Student: The target is the DAGKc domain-containing protein from Alphaproteobacteria, and the binder is a 91-residue minibinder.
Target sequence: MIAPSVLDEILVFVNAQGGSADVVPKLREQWASIHFTHCFEDELCLEKPVREGDTANVYVVDGSEHCMKITSDPDFATGVLIAELSE
Starting design, the first template: HRLVSFEEFKRKVKENFEIAKGDLNVEISDESIRLIYEDVRKIFEEGDNVTLIEDELPGFIILIQIRNGFVIAKIVRIKDGHSISFPLTEN

Computed backbone of the complex, before any changes:
């Protein structure tokens, strides 16, 4: 479960830092209990982000330590996927 | 559409990982390939979804995208996003 206020804070942080892959280590420093990963937005198909940002969209994922399914429900989320927007 | 056999999956992963890794000196084990395939089979049975597989290939993620019975795998090198996509379904 990831609170909506935490998703808002993550969005603000990502907008400030940029949506490239190097934001993930910075996010892990700030929210050590959340599993963060990165991909490019155009690698995803038909999934809806929970937050839309300036340079990246934010998705939530649920699952085990090595299999993370994208979900639309933060209540079951264990992690966050930062999907970098292309120009 | 049907999911490729394990032998075909192994061949595709070995070929495409060589491209995805670029000049990195890393190898993928047969055991890792087998575990990923078992995950892919389960993911395929769940219907349309997008699933990330992490920590089976240190330094890489694998995106499994399932839509309307088609399965596309993508191996993504985390450090810079260098990637390759390949299908896992056949007619």
């Amino acid at each position: 479960m990831i609170a909506p206020s935490v998703l808002d804070e993550i969005l603000v942080f990502v907008n400030a830092q940029g949506g490239s892959a190097d934001v993930v280590p910075k996010l892990r420093e700030q929210w050590a209990s959340i599993h963060f990963t990165h991909c490019f937005e155009d690698e995803l198909c038909l999934e809806k982000p929970v937050r839309e940002g300036d340079t990246a969209n934010v998705y939530v994922v649920d699952g085990s330590e090595h299999c993370m399914k994208i979900t639309s429900d933060p209540d079951f989320a264990t992690g966050v996927l930062i999907a970098e927007l292309s120009e | 559409h049907r999911l490729v056999s394990f032998e075909e999956f192994k061949r595709k992963v070995k070929e495409n990982f060589e491209i995805a890794k670029g000049d990195l000196n890393v190898e993928i084990s047969d055991e890792s390939i087998r575990l990923i395939y078992e995950d892919v089979r389960k993911i395929f049975e769940e219907g349309d979804n997008v699933t990330l597989i992490e920590d089976e290939l240190p330094g890489f993620i694998i995106l499994i995208q399932i839509r309307n019975g088609f399965v596309i795998a993508k191996i993504v090198r985390i450090k810079d996003g260098h990637s390759i996509s390949f299908p896992l379904t056949e007619n």
All the structures and binding effects here come from computation, not from measurement. The first step puts leucine in place of Phe70, in the binder's strand 3, which has no steady contact with the target. Is a gain, a loss or no change predicted?

Tutor: No change is predicted, and the template stays as it is. Leu70 doesn't touch the target either. Nearby, the binder's Glu54 gains packing on the target's Met68, while Lys74 loses its salt bridge with the target's Glu43. Swapping one hydrophobic residue for another away from the contact surface probably matters little.

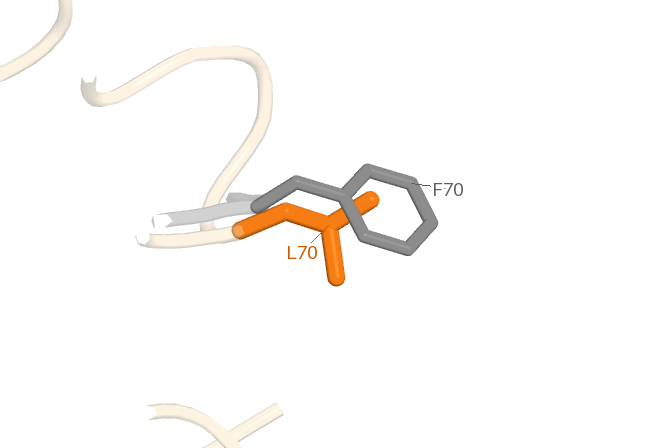
Leucine (orange) in place of the binder's Phe70 (gray), with no target residue, which would be blue, close enough to be drawn. Here and below, any dashes link polar atoms that lie close in one sampled model; the description keeps to bonds found in a majority of the models.

Student: Next, two mutations in helix 2: tyrosine in place of Phe44, which has no steady target contact, and arginine in place of Glu46, which forms a salt bridge with the target's Lys69. In the model, do they tighten or loosen the complex?

Tutor: They tighten it by a large margin, so the pair enters the template. That is surprising, because Arg46 now sits near Lys69 with the same charge, and Tyr44 still touches nothing steadily. But the pose shifts: the binder's Leu35 now packs on the target's His66 and Ile36 on Cys67, while Val50 loses its backbone pairing with Ile70. The new helix packing may be what helps, though the contacts don't settle it or divide the credit.

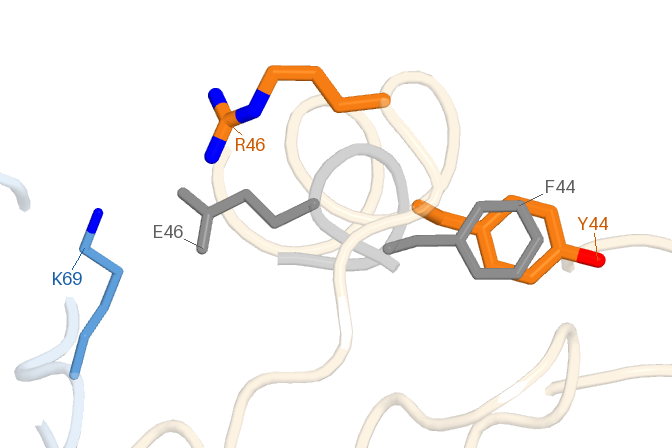
Tyrosine in place of Phe44 and arginine in place of Glu46, near the target's Lys69, with the old binder laid onto the new pose.

Student: Now tyrosine in place of Leu35, which packs on the target's His66, together with tyrosine in place of Thr51. Thr51, in strand 1, hydrogen-bonds to the target's Glu47, packs on Glu47 and Ile70, and pairs with Ile70 through the backbone. Is the pair expected to enhance or reduce affinity?

Tutor: It is expected to reduce it, and severely, so the template is kept. Yet many contacts survive. Tyr35 still packs on His66, and Tyr51 keeps the Ile70 pairing, adds packing on Leu44 and hydrogen-bonds to the backbone of Glu43 instead of to Glu47. The contacts don't explain so large a drop; the added bulk may simply fit poorly.

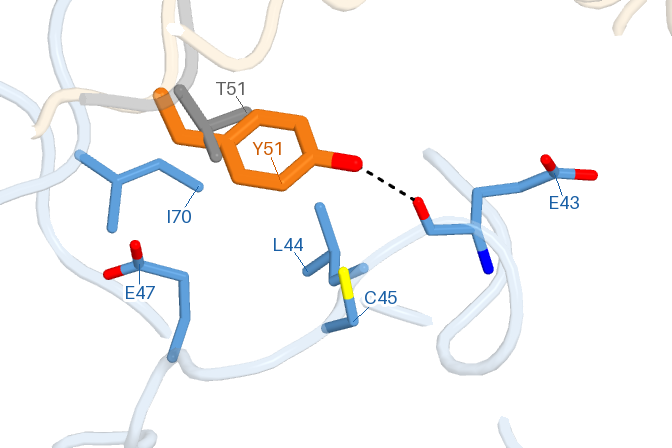
Tyrosine in place of the binder's Thr51, near the target's Glu43, Leu44, Cys45, Glu47 and Ile70.

Student: Leu35 again, this time with phenylalanine in its place, plus alanine in place of Asp39. Asp39 sits in helix 2, hydrogen-bonds to the backbone of the target's His66 and Cys67, and packs on both, although Glu65 is close by with the same charge. Is predicted binding impaired?

Tutor: Yes, badly, and the template stands. The model can no longer place either new residue against the target with any confidence. Alanine's side chain cannot hydrogen-bond as Asp39 does, which may be part of the reason, but Phe35 arrives in the same step and could share the blame.

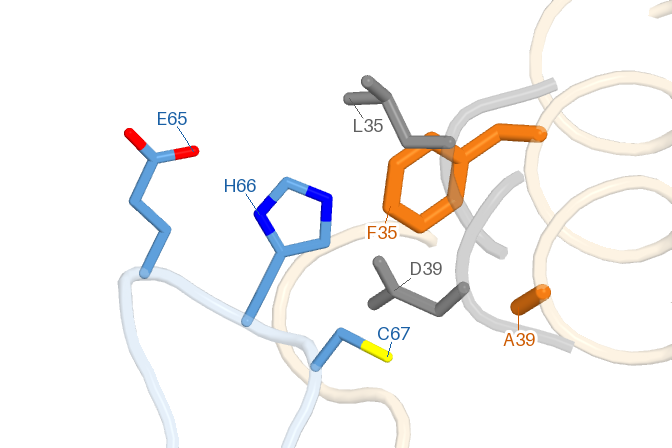
Alanine in place of Asp39 and phenylalanine in place of Leu35, near the target's Glu65, His66 and Cys67.

Student: Then glutamine in place of Lys74, which packs on the target's Glu43 and forms a salt bridge with it, and alanine in place of Gly81, which just grazes Phe40 and Glu43. Is this variant predicted to bind more strongly?

Tutor: No, it appears comparable, so the template doesn't change. Gln74 still packs on Glu43 but, being uncharged, gives up the salt bridge. Ala81 now packs on Phe40, which may offset that.

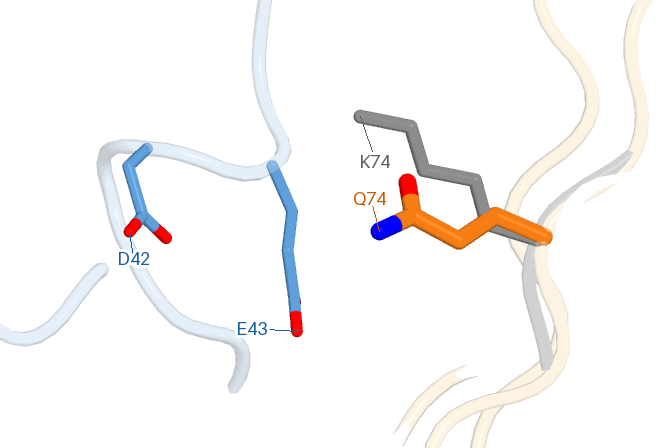
Glutamine in place of the binder's Lys74, near the target's Asp42 and Glu43.

Student: Thr51 comes up again, now with leucine in its place, alongside histidine in place of Leu63, a strand 2 residue that packs on the target's Glu43. Gain, loss or no change in the predictions?

Tutor: A loss, so neither is carried forward. His63 does well locally: it hydrogen-bonds to Glu43 and to the backbone of His38, and packs on Cys39 and Phe40. Leu51, however, loses both the hydrogen bond to Glu47 and the backbone pairing with Ile70. The pose also shifts, and Ile36 comes away from Cys67. The new contacts probably don't repay the lost ones.

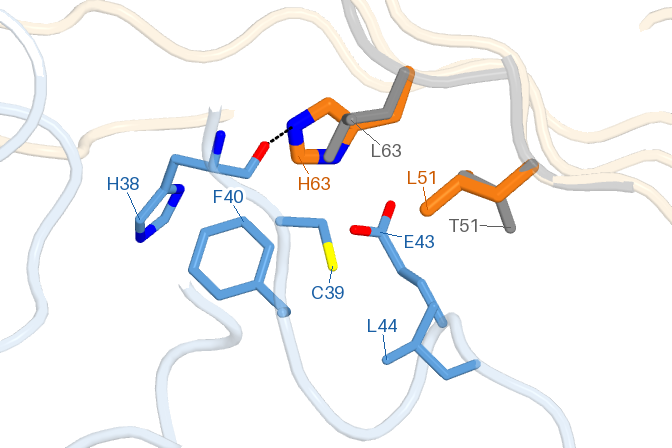
Leucine in place of Thr51 and histidine in place of Leu63, near the target's His38, Cys39, Phe40, Glu43 and Leu44, with the old binder laid onto the new pose.

Student: The next step has tyrosine in place of Ile61, which lightly touches the target's Thr37, His38 and Cys39, and methionine in place of Asp80, which grazes Phe40. Does the modelled complex tighten or loosen?

Tutor: Neither; it is about as tight as before, and the template remains. Tyr61 packs on Cys39 and Phe40 and hydrogen-bonds to the backbone of Phe40, while Met80 finds nothing steady. Meanwhile the binder's Ile53 loses its packing on the target's Ile70 and Leu81, so gains and losses may cancel.

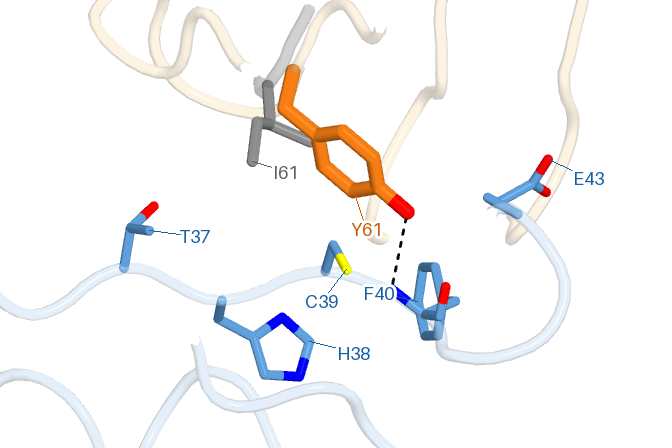
Tyrosine in place of the binder's Ile61, near the target's Thr37, His38, Cys39, Phe40 and Glu43.

Student: What about threonine in place of Ser32, which brushes the target's His66, with histidine in place of Gln65, whose side chain hydrogen-bonds to the backbone of Glu43? Are they expected to enhance or reduce affinity?

Tutor: They are expected to enhance it, and both join the template. The contacts hardly change, though: Thr32 still brushes His66, and His65 keeps the hydrogen bond to the backbone of Glu43. So the contacts don't show where the improvement comes from, or which mutation deserves it.

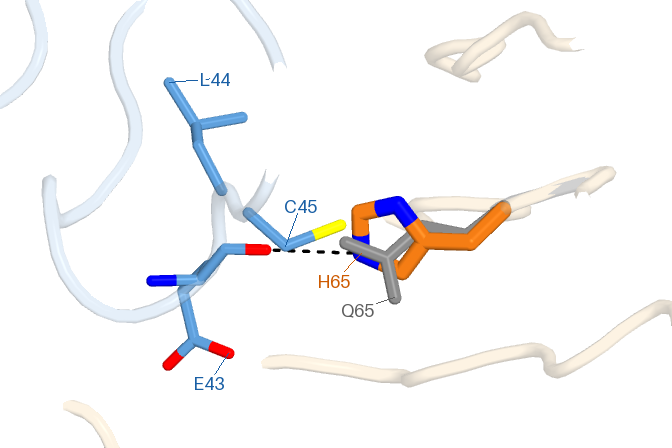
Histidine in place of the binder's Gln65, near the target's Glu43, Leu44 and Cys45.

Student: Now glutamine in place of Leu52, a strand 1 residue that packs on the target's Cys67 and Lys69, and aspartate in place of Ser83, which skims Glu43. Is predicted binding impaired?

Tutor: Yes, heavily, and the template is retained. Gln52 makes only light contact where Leu52 packed, and Asp83 sits against Glu43 with the same charge. Asp39 also loses its hydrogen bonds to the backbone of His66 and Cys67. Lost hydrophobic packing and added repulsion are both plausible causes, and the step can't separate them.

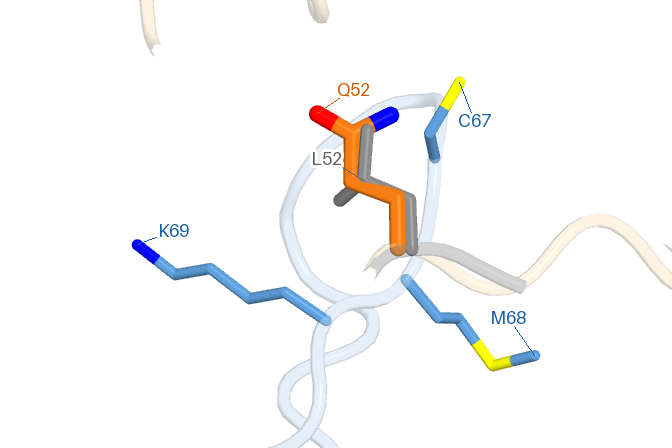
Glutamine in place of the binder's Leu52, near the target's Cys67, Met68 and Lys69.

Student: A single mutation this time: histidine in place of Ile43, in helix 2, which barely reaches the target's Lys69. Is the variant predicted to bind more strongly?

Tutor: Yes, it appears to, and His43 enters the template. It hydrogen-bonds to the target's Glu65 and packs on it, and Asp39 now packs on Glu65 too. A few contacts elsewhere fade, such as Ile53 on Leu81. A polar side chain probably suits the acidic Glu65 better than isoleucine does, and here no second mutation clouds the credit.

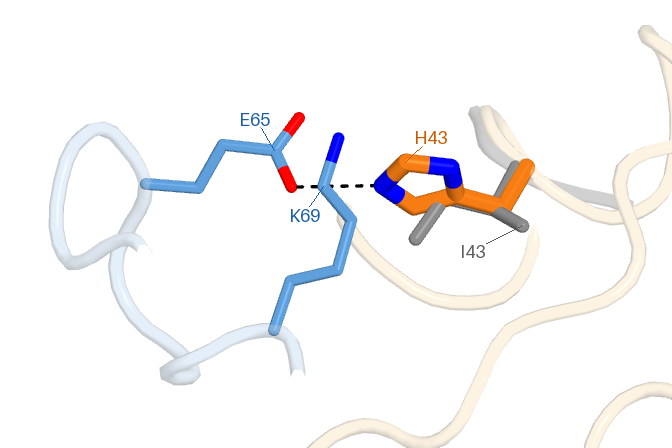
Histidine in place of the binder's Ile43, near the target's Glu65 and Lys69.

Student: Next, glutamate in place of Asp55, which hydrogen-bonds to the target's His35 and Thr37 and packs on Thr37 and Met68, with valine in place of Arg77, which only grazes Phe40. Gain, loss or no change, by prediction?

Tutor: A loss, so the template is unchanged. Glu55 keeps both hydrogen bonds and the packing on Met68, but not the packing on Thr37. Val77 has no steady contact, and Lys74 loses its salt bridge with Glu43. The longer glutamate may fit less snugly than aspartate, though Val77 could also contribute.

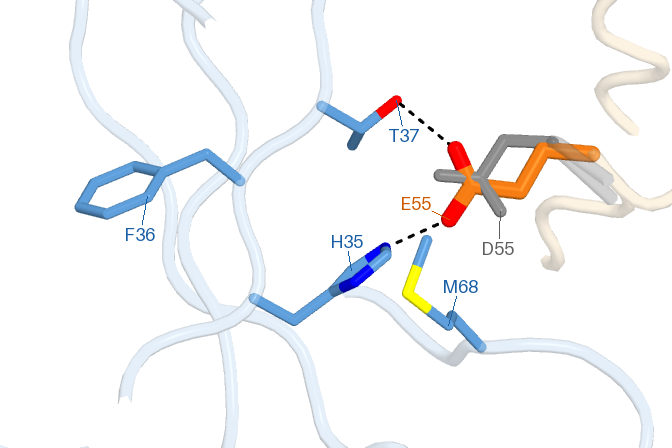
Glutamate in place of the binder's Asp55, near the target's His35, Phe36, Thr37 and Met68.

Student: Two recently changed positions return: tyrosine in place of His43, with its hydrogen bond to Glu65, and glutamate in place of Arg46, which currently has no steady target contact. Does the modelled complex tighten or loosen?

Tutor: Neither, to any real extent, so His43 and Arg46 stay in the template. Tyr43 gives up Glu65 and packs on the target's Lys69 instead, which may make up for the lost hydrogen bond. Glu46 touches nothing steadily, so the charge at 46 may matter little in this pose.

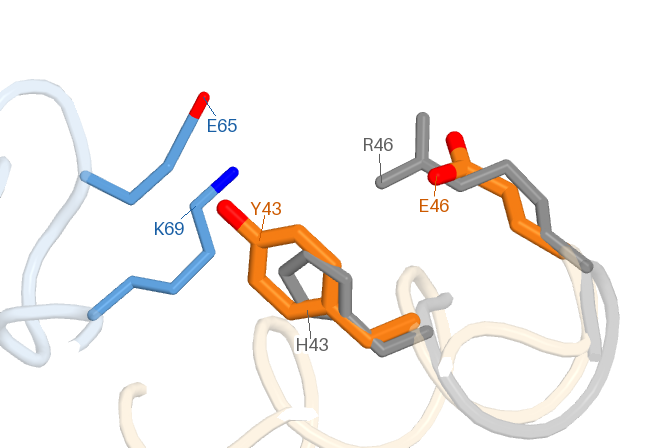
Tyrosine in place of His43 and glutamate in place of Arg46, near the target's Glu65 and Lys69.

Student: Leu52 is back, with lysine in its place, paired with leucine in place of Glu54, which hydrogen-bonds to the target's His66 and packs on it. Are these expected to enhance or reduce affinity?

Tutor: To reduce it, so the template holds. Lys52 looks good on its own: it forms a salt bridge with Glu65, hydrogen-bonds to the backbone of Cys67 and still packs on Cys67 and Lys69. Leu54 merely skims His66 and Cys67. Its side chain can't replace Glu54's hydrogen bond, which may be the cost, although the two changes aren't tested apart.

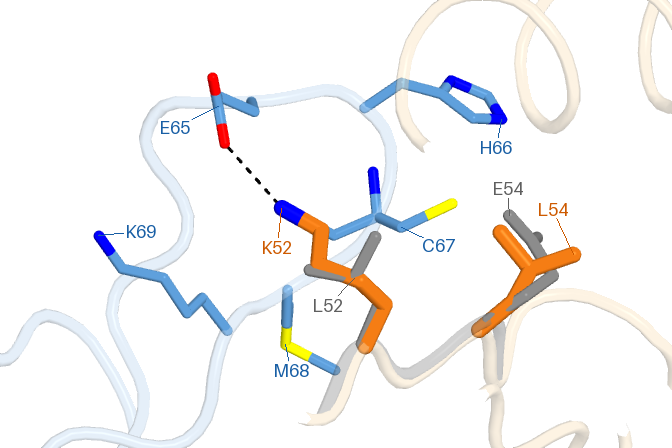
Lysine in place of Leu52 and leucine in place of Glu54, near the target's Glu65, His66, Cys67, Met68 and Lys69.

Student: Asp39 again, now with tyrosine in its place, plus methionine in place of Arg67, which forms a salt bridge with the target's Glu47. Is predicted binding impaired?

Tutor: Yes, severely, and the template stays put. Tyr39 packs on Cys67 but has none of Asp39's hydrogen bonds to the backbone of His66 and Cys67. Met67 packs on Cys45 and Leu46 in place of the salt bridge. His43 also loses its contacts with Glu65. Losing polar contacts at both positions probably hurts, in unknown shares.

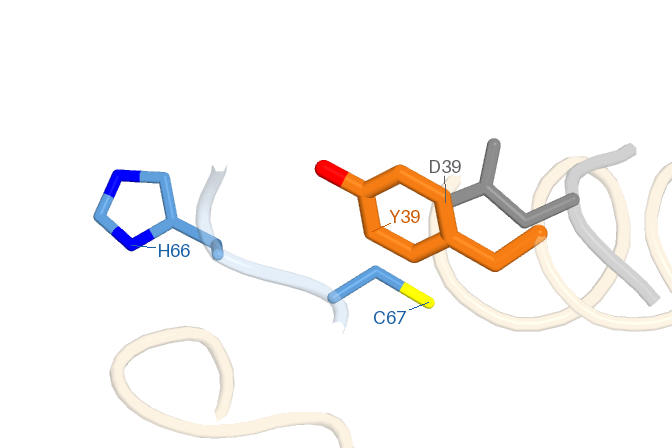
Tyrosine in place of the binder's Asp39, near the target's His66 and Cys67, with the old binder laid onto the new pose.

Student: Then threonine in place of Arg67, along with lysine in place of Gly81, which lightly touches Phe40 and Glu43. Is this variant predicted to bind more strongly?

Tutor: No, it appears comparable, and the template is kept. Thr67 just brushes Leu46, so the salt bridge with Glu47 is gone. Lys81, however, packs on Phe40 and forms a salt bridge with the target's Asp42. One salt bridge may stand in for the other.

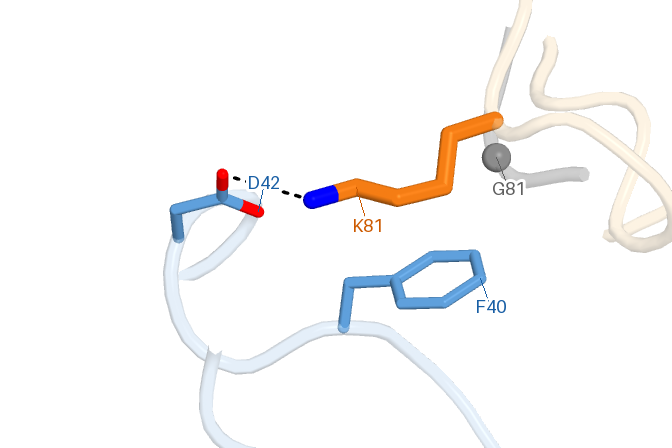
Lysine in place of the binder's Gly81, near the target's Phe40 and Asp42.

Student: Here asparagine takes the place of Glu56, a loop residue without steady target contact, and threonine the place of Asp80, which grazes Phe40. Gain, loss or no change predicted?

Tutor: No change, and the template is as before. Asn56 lightly touches His66, Thr80 reaches nothing steady, and Leu63 loses its packing on Glu43. Both positions probably lie too far from the main contacts to count for much.

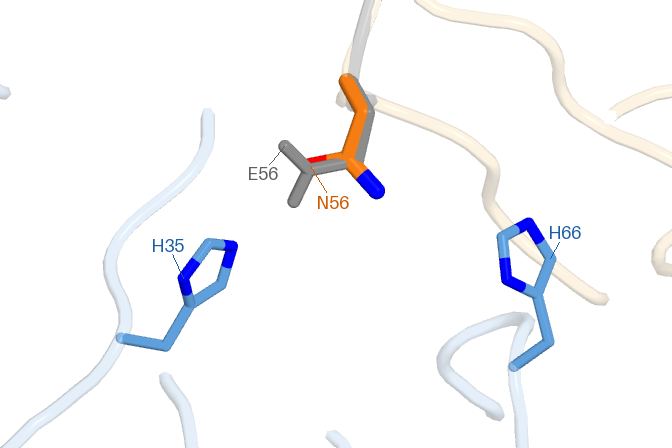
Asparagine in place of the binder's Glu56, near the target's His35 and His66.

Student: Next, serine in place of Asp39, plus methionine in place of Ile53, which packs on the target's Met68 and Ile70 and pairs with Met68 through the backbone. Does the modelled complex tighten or loosen?

Tutor: It loosens greatly, so the template is not replaced. Met53 keeps the pairing and even packs more widely, on Thr37, Val61, Met68, Ile70 and Leu81. Ser39 packs on Cys67 but lacks Asp39's hydrogen bonds to the backbone of His66 and Cys67. Their loss probably outweighs the extra packing.

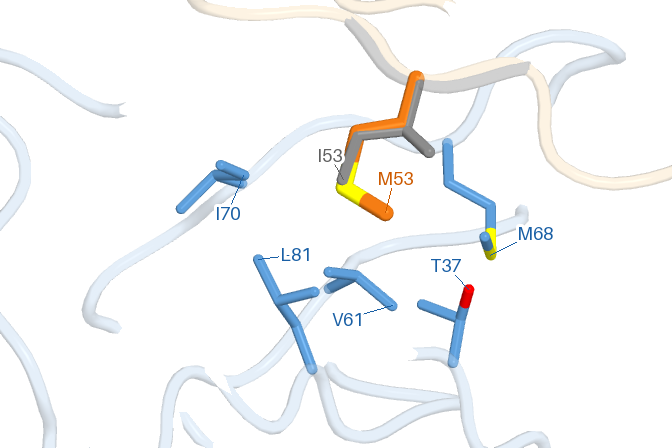
Methionine in place of the binder's Ile53, near the target's Thr37, Val61, Met68, Ile70 and Leu81.

Student: So which design is best overall?

Tutor: The template from the His43 step, predicted to bind far better than the start. It carries Thr32, His43, Tyr44, Arg46 and His65.
Best design: HRLVSFEEFKRKVKENFEIAKGDLNVEISDETIRLIYEDVRKHYERGDNVTLIEDELPGFIILIHIRNGFVIAKIVRIKDGHSISFPLTEN

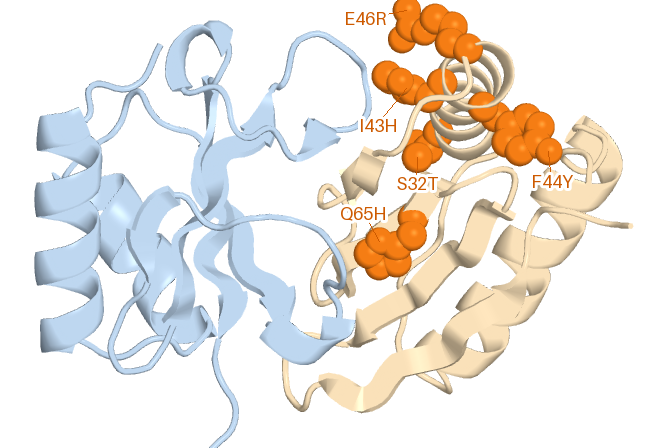
The whole final complex, with the target in pale blue, the binder in pale orange, and the side chains that differ from the start as orange spheres.

Student: What does this target want from a binder?

Tutor: The predictions favor a helix 2 that meets the target's Glu65, His66 and Cys67. Position 39 wants aspartate, for its hydrogen bonds to the backbone of His66 and Cys67: alanine, tyrosine and serine all come with large predicted losses, though each has a partner mutation. Position 43 favors a polar or aromatic side chain. Histidine is the clearest gain, and tyrosine holds level alongside Glu46. Leucine suits position 35, since both aromatic replacements appear in badly losing pairs.

In strand 1, the predictions favor threonine at 51, leucine at 52 and glutamate at 54, followed by aspartate at 55. Every replacement there falls in a losing pair, so the pattern is suggestive, not proven. At 65, glutamine and histidine both reach the backbone of Glu43.

Near the acidic Glu43, avoid adding negative charge, as Asp83 may show. Lys74 suits that spot, but glutamine there, paired with Ala81, costs nothing overall. Positions 56, 61, 80 and 81 tolerate the changes seen here, and Arg67 seems replaceable when Lys81 is added. Above all, new packing shouldn't be bought with the hydrogen bonds of Asp39 or, less certainly, the backbone pairing at Thr51.